# Designing a minibinder for peptide deformylase

A cleft built to hold a peptide poses a mixed chemical problem: backbone groups, nonpolar side chains and charges lie close together, and a binder must make up for the water it displaces from them. The target here is bacterial peptide deformylase, which removes the formyl group from newly made proteins.

Target sequence: MAVMEIRKAGDKILKELAVPVDKIDRKIRNLLNDMAETMYAADGVGLAAPQVGVSRRLVVIDVGDGLIELINPVIVAKEGCESGTEGCLSVPGMCGEVERYATVTVEAINRSGKKIQINGSGLLARALQHEIDHLDGILFIELAKTMRKG

Starting binder, 94 residues: MRKISLEEFLRQIVAEAERSSRGRPRRSTIERYLREARRIYGEVARGGPEEIDESGIREIVRELRRRIKKASASDREMYSVMLRVLYGYVPLRH

This is the structural model for those sequences.
């Protein structure tokens, strides 16, 4: 497992539409391992594959309840709204207030190729929306109502 | 601005433990969580300020994540409760 370079705002890959994963092979499983290691080494709670230079629809998240790995995640339901503070490993030194849906339901595939469903609220709902935005080339700074150093 | 005292940390751990269980957690479970939280907080605060700031909070977060990787199931739950509490006190990075 390896810690990968985290790409920063200004890198064109962060603005690309990430490509779905068609085949879950050893390369994809190794990438998920490396993404998780990279996220933890950077003290992050989420990471999307574009942030490590891979334009694929892969996400890892851990908001305190253990590692979640998502392949081809899609938000299939969303409700409410909640404002909260977000930061991004690709925009170091900045945080901002971002309005998100309060709850989301995400369908995805796990590393074994099985369909899974995640019902998120609170920190998890925010993380899911933030990471899926990365797959669509959207950075939180485009959505933030206010920004500050942090 | 983003700071937490030991007393606030302990109070929030009780609240979070109650949210994490279907019923009221056992008194001995709460006592164990608080005892370990005091130790971990004390290691970072080192007799210093009454509150630790974002840097200190992130130091505890890193330590908790390290411990979770090697913990028994019961210790992992304890550290996860503490971790979720601290995530309310610092901007999370994605």
């Amino acid at each position: 497992m390896a810690v990968m370079e985290i790409r920063k705002a200004g890198d064109k890959i962060l603005k690309e539409l990430a490509v779905p994963v068609d085949k879950i092979d050893r390369k994809i499983r190794n990438l998920l391992n490396d993404m998780a290691e990279t996220m933890y080494a950077a003290d992050g709670v989420g990471l999307a594959a574009p942030q490590v230079g891979v334009s694929r629809r892969l996400v890892v998240i851990d908001v305190g309840d253990g590692l979640i790995e998502l392949i081809n995640p899609v938000i299939v339901a969303k409700e409410g709204c909640e404002s909260g503070t977000e930061g991004c490993l690709s925009v170091p030194g900045m945080c901002g207030e971002v309005e998100r849906y309060a709850t989301v339901t995400v369908e995805a595939i796990n590393r074994s190729g099985k369909k899974i469903q995640i019902n998120g609220s609170g920190l998890l709902a925010r993380a899911l929306q933030h990471e899926i935005d990365h797959l669509d080339g959207i950075l939180f700074i485009e959505l933030a109502k206010t920004m500050r150093k942090g | 601005m983003r700071k937490i005292s030991l007393e606030e940390f302990l109070r929030q751990i009780v609240a979070e433990a109650e949210r994490s269980s279907r019923g009221r957690p056992r008194r001995s479970t709460i006592e164990r969580y608080l005892r370990e939280a005091r130790r971990i907080y004390g290691e970072v605060a080192r007799g210093g300020p009454e509150e630790i700031d974002e840097s200190g909070i992130r130091e505890i977060v890193r330590e908790l994540r390290r411990r979770i990787k090697k913990a028994s199931a019961s210790d992992r739950e304890m550290y996860s409760v503490m971790l979720r509490v601290l995530y309310g006190y610092v901007p999370l990075r994605h």

Every structure and outcome below is a prediction, and none rests on a binding measurement. Each mutant is made from, and compared with, the template, meaning the best design so far. Replacements are always in the binder, and target residues are identified as such.

## The tail and its supporting scaffold

What happens when L83Q in helix 4 is combined with H94Y at the end of the tail?

Predicted binding stays about the same, and the template is kept. H94 lies against target V45, A127 and H130 and hydrogen-bonds to target E131. Tyrosine loses that bond but adds contact with target E86 and R126, while Q83 only grazes target G64, where leucine rested. Gains and losses may cancel.

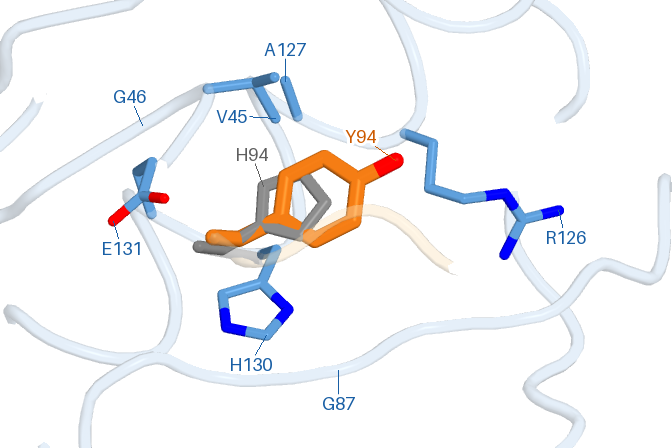
H94Y near target V45, R126, H130 and E131, with the old side chain gray, the new one orange and target residues blue. The close-ups each come from a single predicted structure, whose polar contacts are dashed; the text follows the consensus of the predictions, so the two can differ.

What does R46G, in a binder loop, do?

The modelled interface is essentially unchanged, so the template retains R46. Neither arginine nor glycine has a lasting contact with the target, which probably explains the indifference.

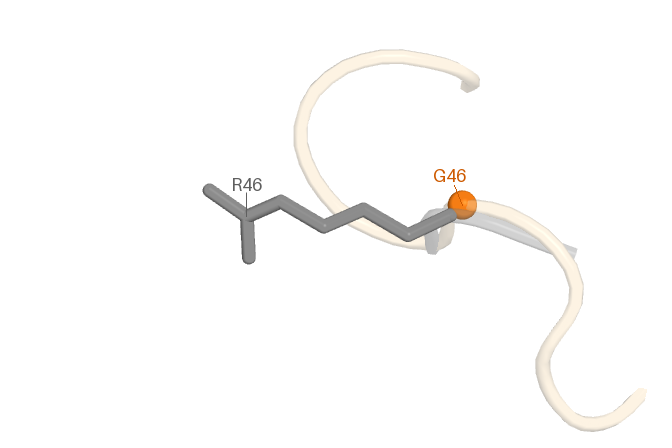
R46G, with no target residue near enough to be drawn.

How does a mutant with R62H in helix 3 and H94N fare?

The pair is predicted to impair binding. R62 forms a salt bridge with target D43, whereas histidine offers only a hydrogen bond. N94 keeps the backbone hydrogen bonds to target Q51, G87 and L89, but loses target V45, A127 and E131. Either the lost charge pair or the emptier pocket could be responsible.

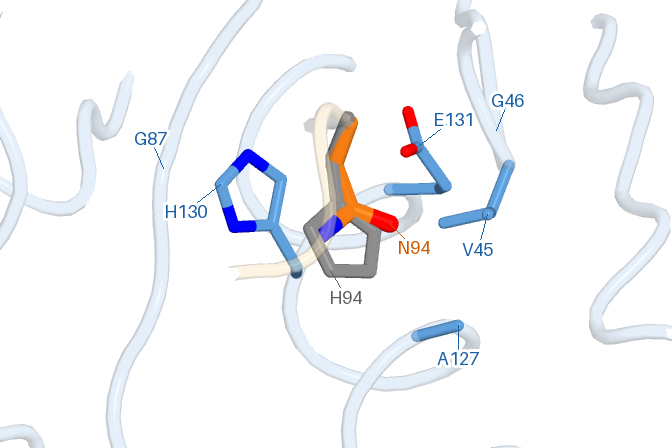
H94N among target V45, A127, H130 and E131.

## The helices at the rim

What follows from R84F in helix 4?

Binding is predicted to be about as before, and R84 stays. Its salt bridge with target D65 gives way to a ring resting against target G64 and D65. The new surface contact may compensate for the lost attraction.

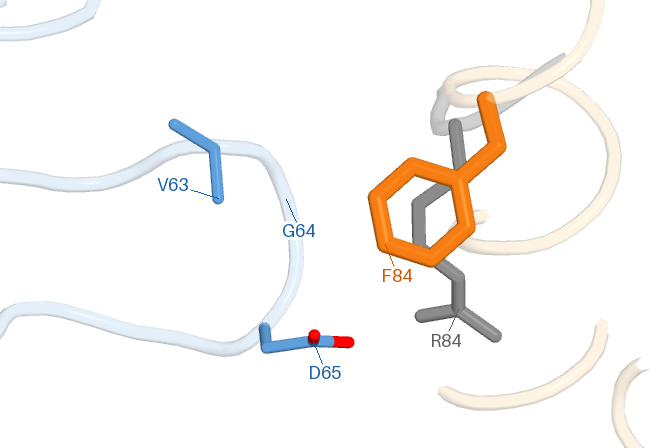
R84F beside target V63, G64 and D65.

What if helix 3 takes E54R, R62V and R65Y together?

The modelled interface deteriorates sharply, and the mutant cannot be placed reliably on the target. In the template, E54 has no stable contact, R62 pairs with target D43, and R65 lies along target Y40 while hydrogen-bonding to the backbone of target G44 and D62. Removing both arginines is a plausible cause, though the new contacts are unknown.

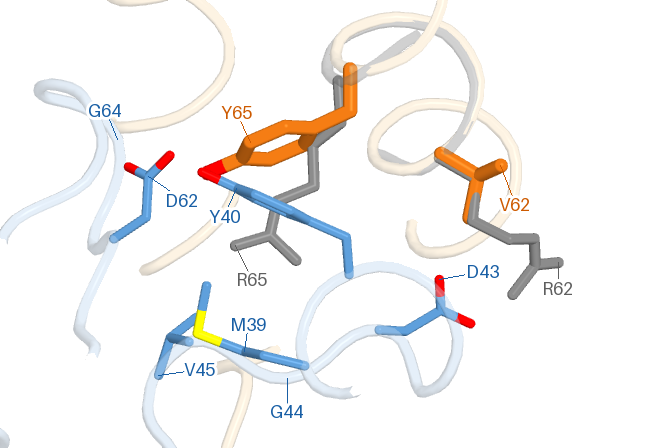
R65Y and R62V laid onto the template's pose, near target Y40, D43, G44 and D62.

How does K69F, further along helix 3, affect the design?

It is predicted to impair binding. Lysine only brushes target Y40, while phenylalanine settles against it. The contacts do not explain the loss, a reminder that more contact need not mean a better design.

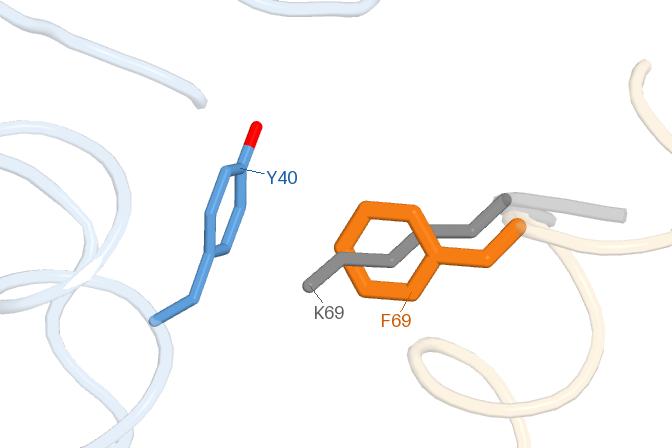
K69F next to target Y40.

## The terminal pocket and the loops around it

What is the effect of H94L alone?

The modelled interface improves, and this mutant becomes the template. Leucine gives up the hydrogen bond to target E131 but preserves the backbone bonds and the contacts with target V45, A127 and H130. Next door, binder R93 gains a salt bridge with target D43. A nonpolar side chain costs less to take out of water, which may help here, as may the new charge pair.

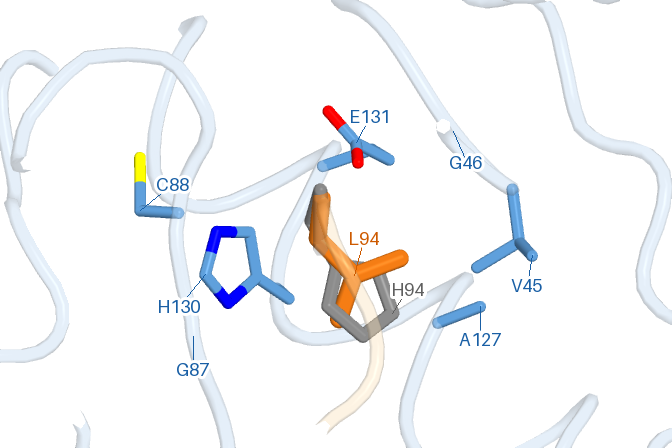
H94L surrounded by target V45, A127, H130 and E131.

What comes of R58K in helix 3?

A large loss of binding is predicted. R58 has only glancing contact with target D43, and lysine makes no stable contact. Binder R93 trades its salt bridge with target D43 for a hydrogen bond to the backbone of target A42, while binder R2 is no longer near the like charge of target R148. The lost bridge may contribute, but these shifts hardly explain so large an effect.

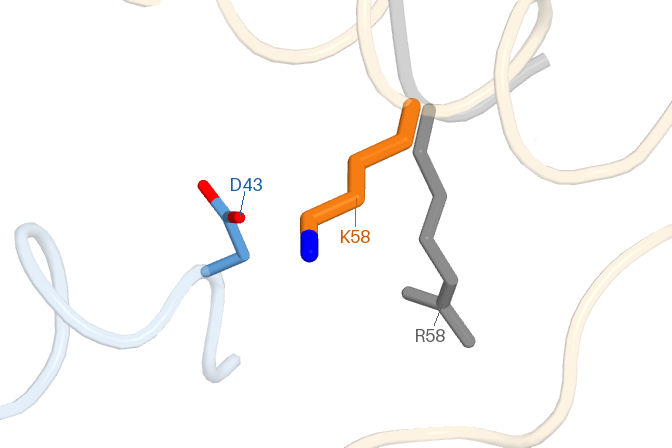
R58K near target D43.

How do R58W and S80G perform together?

They are predicted to improve binding, and both enter the template. Tryptophan lies against target D43, which arginine scarcely reached. G80, in helix 4, loses serine's hydrogen bond to the backbone of target G64 and only skims that residue. The broad ring may add useful surface, or glycine may let the helix settle differently; neither replacement is tested alone.

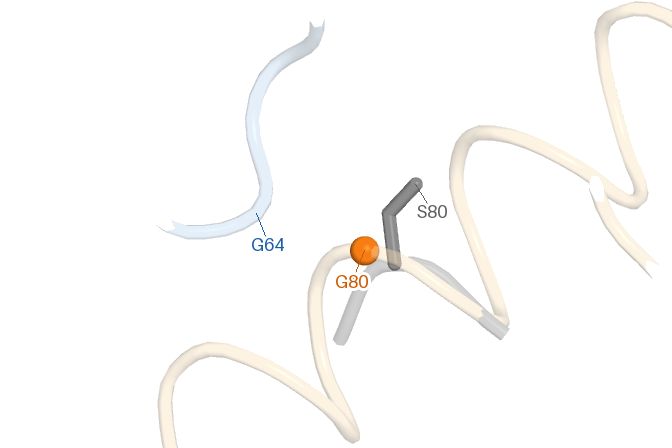
S80G opposite target G64.

## The edges of the cleft

What results from W58H with P91N?

The modelled interface deteriorates greatly. Histidine still meets target D43. In the tail, proline touches target T85 and C95, but asparagine retains only the latter. Binder L94 also loses contact with target E131, and binder R93 gains a bond to the backbone of target A42. A smaller ring at 58 and a looser tail could both matter.

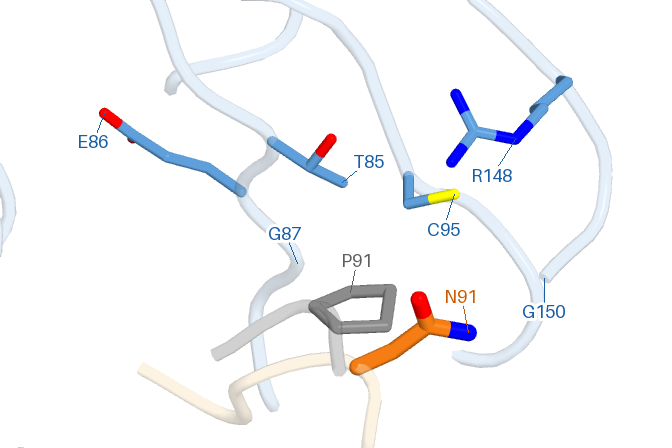
P91N near target T85, E86, G87 and C95.

And what does P91A do by itself?

This replacement is predicted to impair binding. Like asparagine, alanine keeps target C95 and loses target T85. Proline's ring probably serves both to span these strand residues and to restrict the tail's backbone.

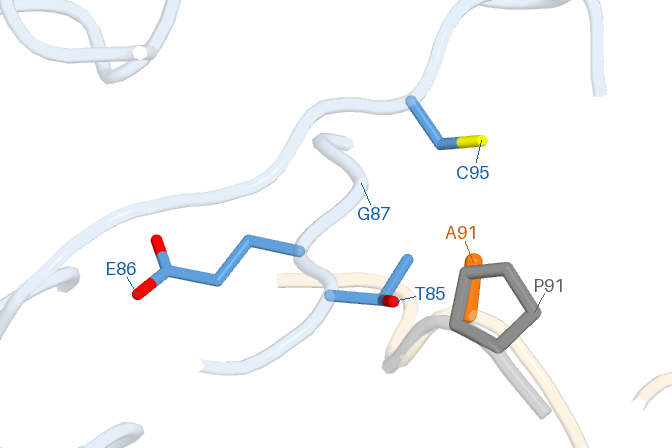
P91A beside target T85 and C95.

Where does the combination of R62Q and R65H lead?

Predicted binding falls steeply. Q62 reduces the salt bridge with target D43 to a hydrogen bond, and H65 holds none of arginine's contacts with target Y40, G44 and D62. Polarity alone seems a poor substitute for arginine's reach and charge, although the two effects cannot be separated.

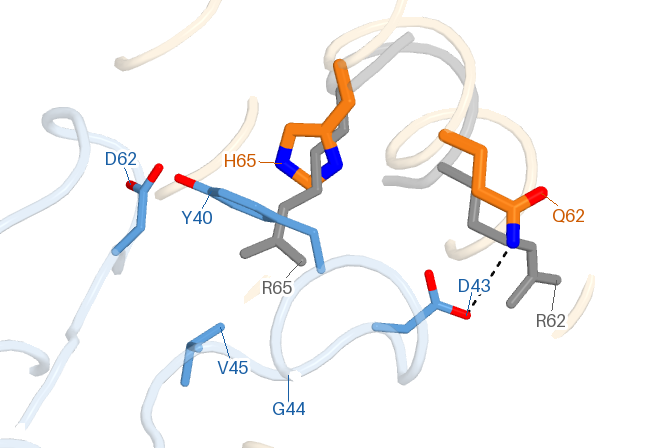
R65H and R62Q facing target Y40, D43, G44 and D62.

## The nonpolar patch and the adjoining tail

What happens with I60M, L83I and Y87L?

The modelled interface improves, and all three are carried into the template. Position 60 has no persistent target contact before or after, and I83 meets target G64 as leucine did. L87 covers the same target residues as tyrosine: V45, V63 and L123. Leucine may fit this nonpolar patch more neatly, but the unchanged partners do not reveal which replacement helps.

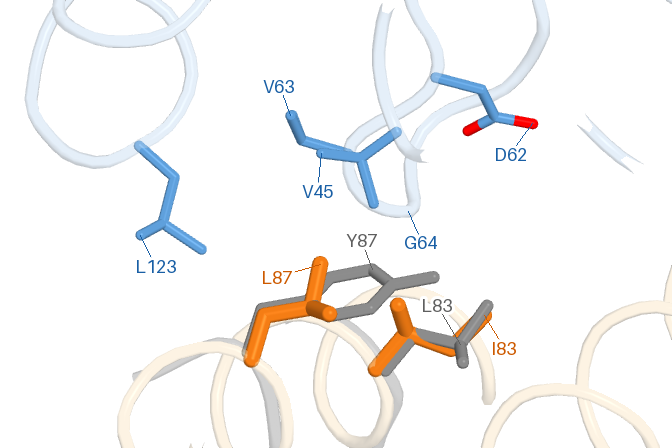
Y87L and L83I by target V45, V63, G64 and L123.

How does the design respond to R84K, P91A and L92S?

Together they are predicted to impair binding. K84 preserves the salt bridge with target D65, while A91 again loses target T85. S92 keeps the backbone bond to target G87 but sheds leucine's contacts with target V45, L123 and R126. Binder L94 shifts too, losing target Q51 and E131 and gaining target E86, R126 and a bond to H130. Since P91A is unfavorable alone, the cost of serine is uncertain.

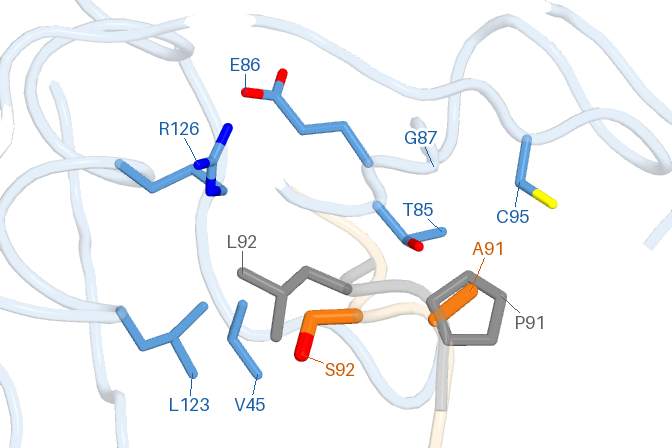
L92S and P91A among target V45, T85, C95, L123 and R126.

What do R65M, L92V and L94F do in combination?

The modelled interface deteriorates severely. Methionine touches target Y40 and D62 but cannot supply arginine's hydrogen bonds. V92 loses target R126, while the bulkier F94 spreads to target E86, L123 and R126 and leaves E131. Binder P91 parts from target T85 and C95, and binder R93 also rearranges. Lost hydrogen bonds or a displaced tail may outweigh the ring's added contacts.

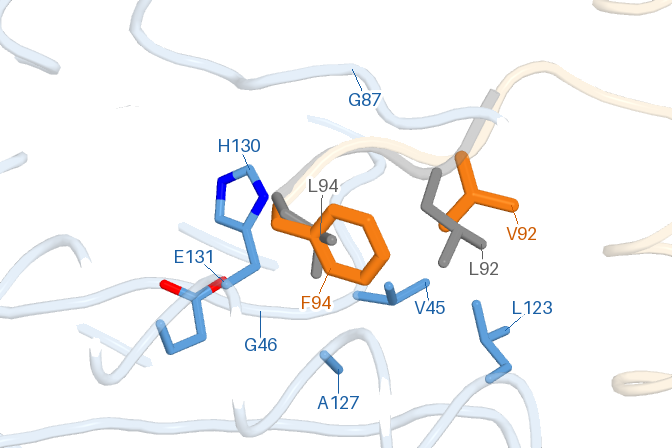
L94F and L92V near target V45, L123, A127 and H130.

What is the outcome of R62D, R65K and L94H?

These replacements are predicted to impair binding greatly. Neither D62 nor K65 of the binder maintains a target contact, and the new aspartate may be repelled by target D43. H94 recovers its hydrogen bond to target E131, yet binder W58, L87 and P91 lose target D43, V45 and C95, respectively. The disturbance appears to spread across the interface.

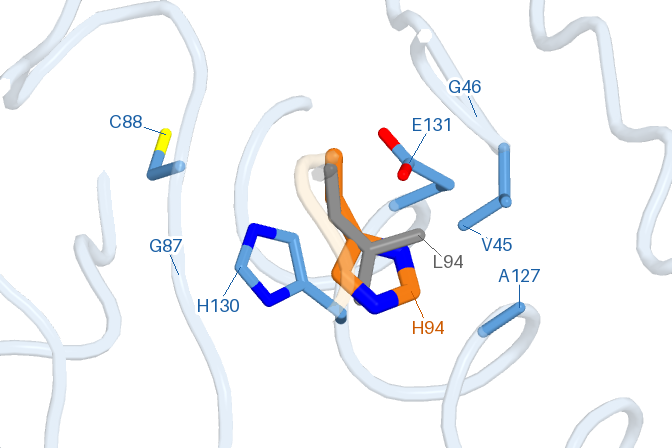
L94H among target V45, A127, H130 and E131.

How does L87K fare alone?

Predicted binding is much weaker. Lysine still touches target V45 and V63 and adds a hydrogen bond to the backbone of target D62, but it loses target L123. That bond probably cannot repay the cost of putting a charge on a nonpolar patch.

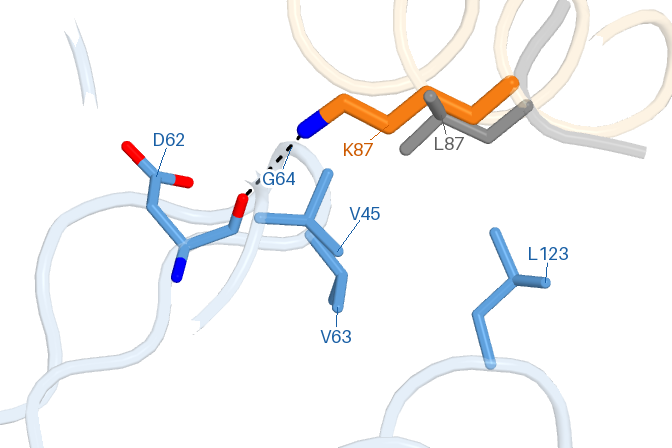
L87K beside target V45, D62, V63 and L123.

What about R65S with L87I?

The modelled interface deteriorates by a wide margin. The short serine loses arginine's hold on target Y40, G44 and D62. Isoleucine, which branches closer to the backbone than leucine, keeps target V63 and L123 but misses V45. Either loss could contribute.

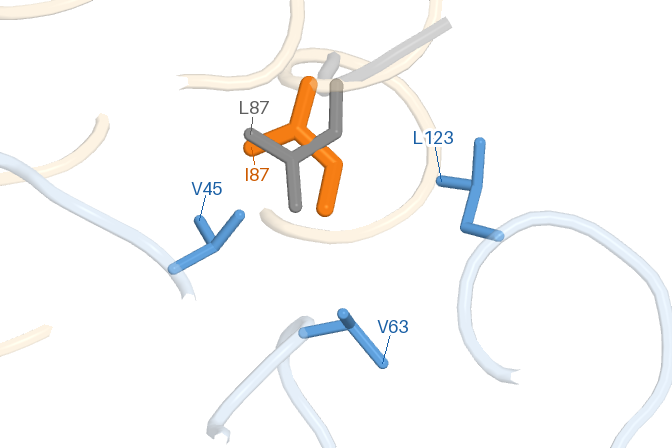
L87I near target V45, V63 and L123.

## The whole interface

The best design is the template carrying R58W, I60M, S80G, L83I, Y87L and H94L. It is predicted to bind far better than the starting binder, and its interface is modelled with confidence.

Final sequence: MRKISLEEFLRQIVAEAERSSRGRPRRSTIERYLREARRIYGEVARGGPEEIDESGIWEMVRELRRRIKKASASDREMYGVMIRVLLGYVPLRL

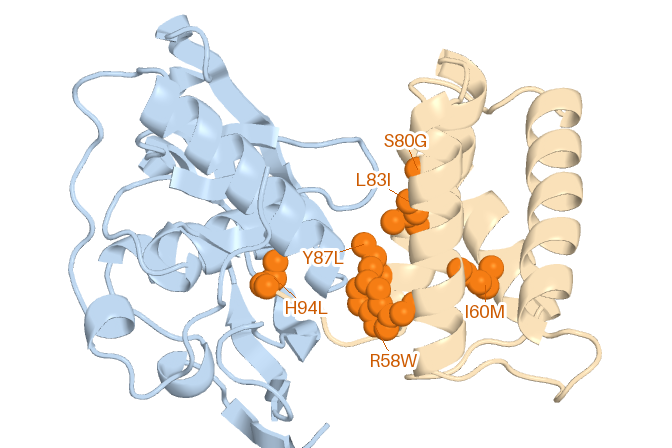
The final complex, with the target pale blue, the binder pale orange and side chains that differ from the start as orange spheres.

The predictions favor a tail whose backbone hydrogen-bonds to target V45, Q51 and G87, with proline at binder position 91 and leucine at 94. They also favor a nonpolar side chain at 87, such as leucine, covering target V45, V63 and L123. Binder L92 shares part of that patch, though its importance is inferred only from combined replacements.

At the rim, the favored designs keep binder R62 paired with target D43, and binder R65 bonded to the backbone of target G44 and D62. Every mutant altering either arginine fares worse, always alongside other replacements. Binder W58 and R93 add further contact with target D43, while binder positions 46 and 84 appear more tolerant.

The predictions argue against lysine at binder position 58 or 87, phenylalanine at 69 and removal of P91, and, less directly, against shortening R62 or R65. They favor side chains that suit the local surface and leave neighboring contacts intact over those that simply touch more of the target.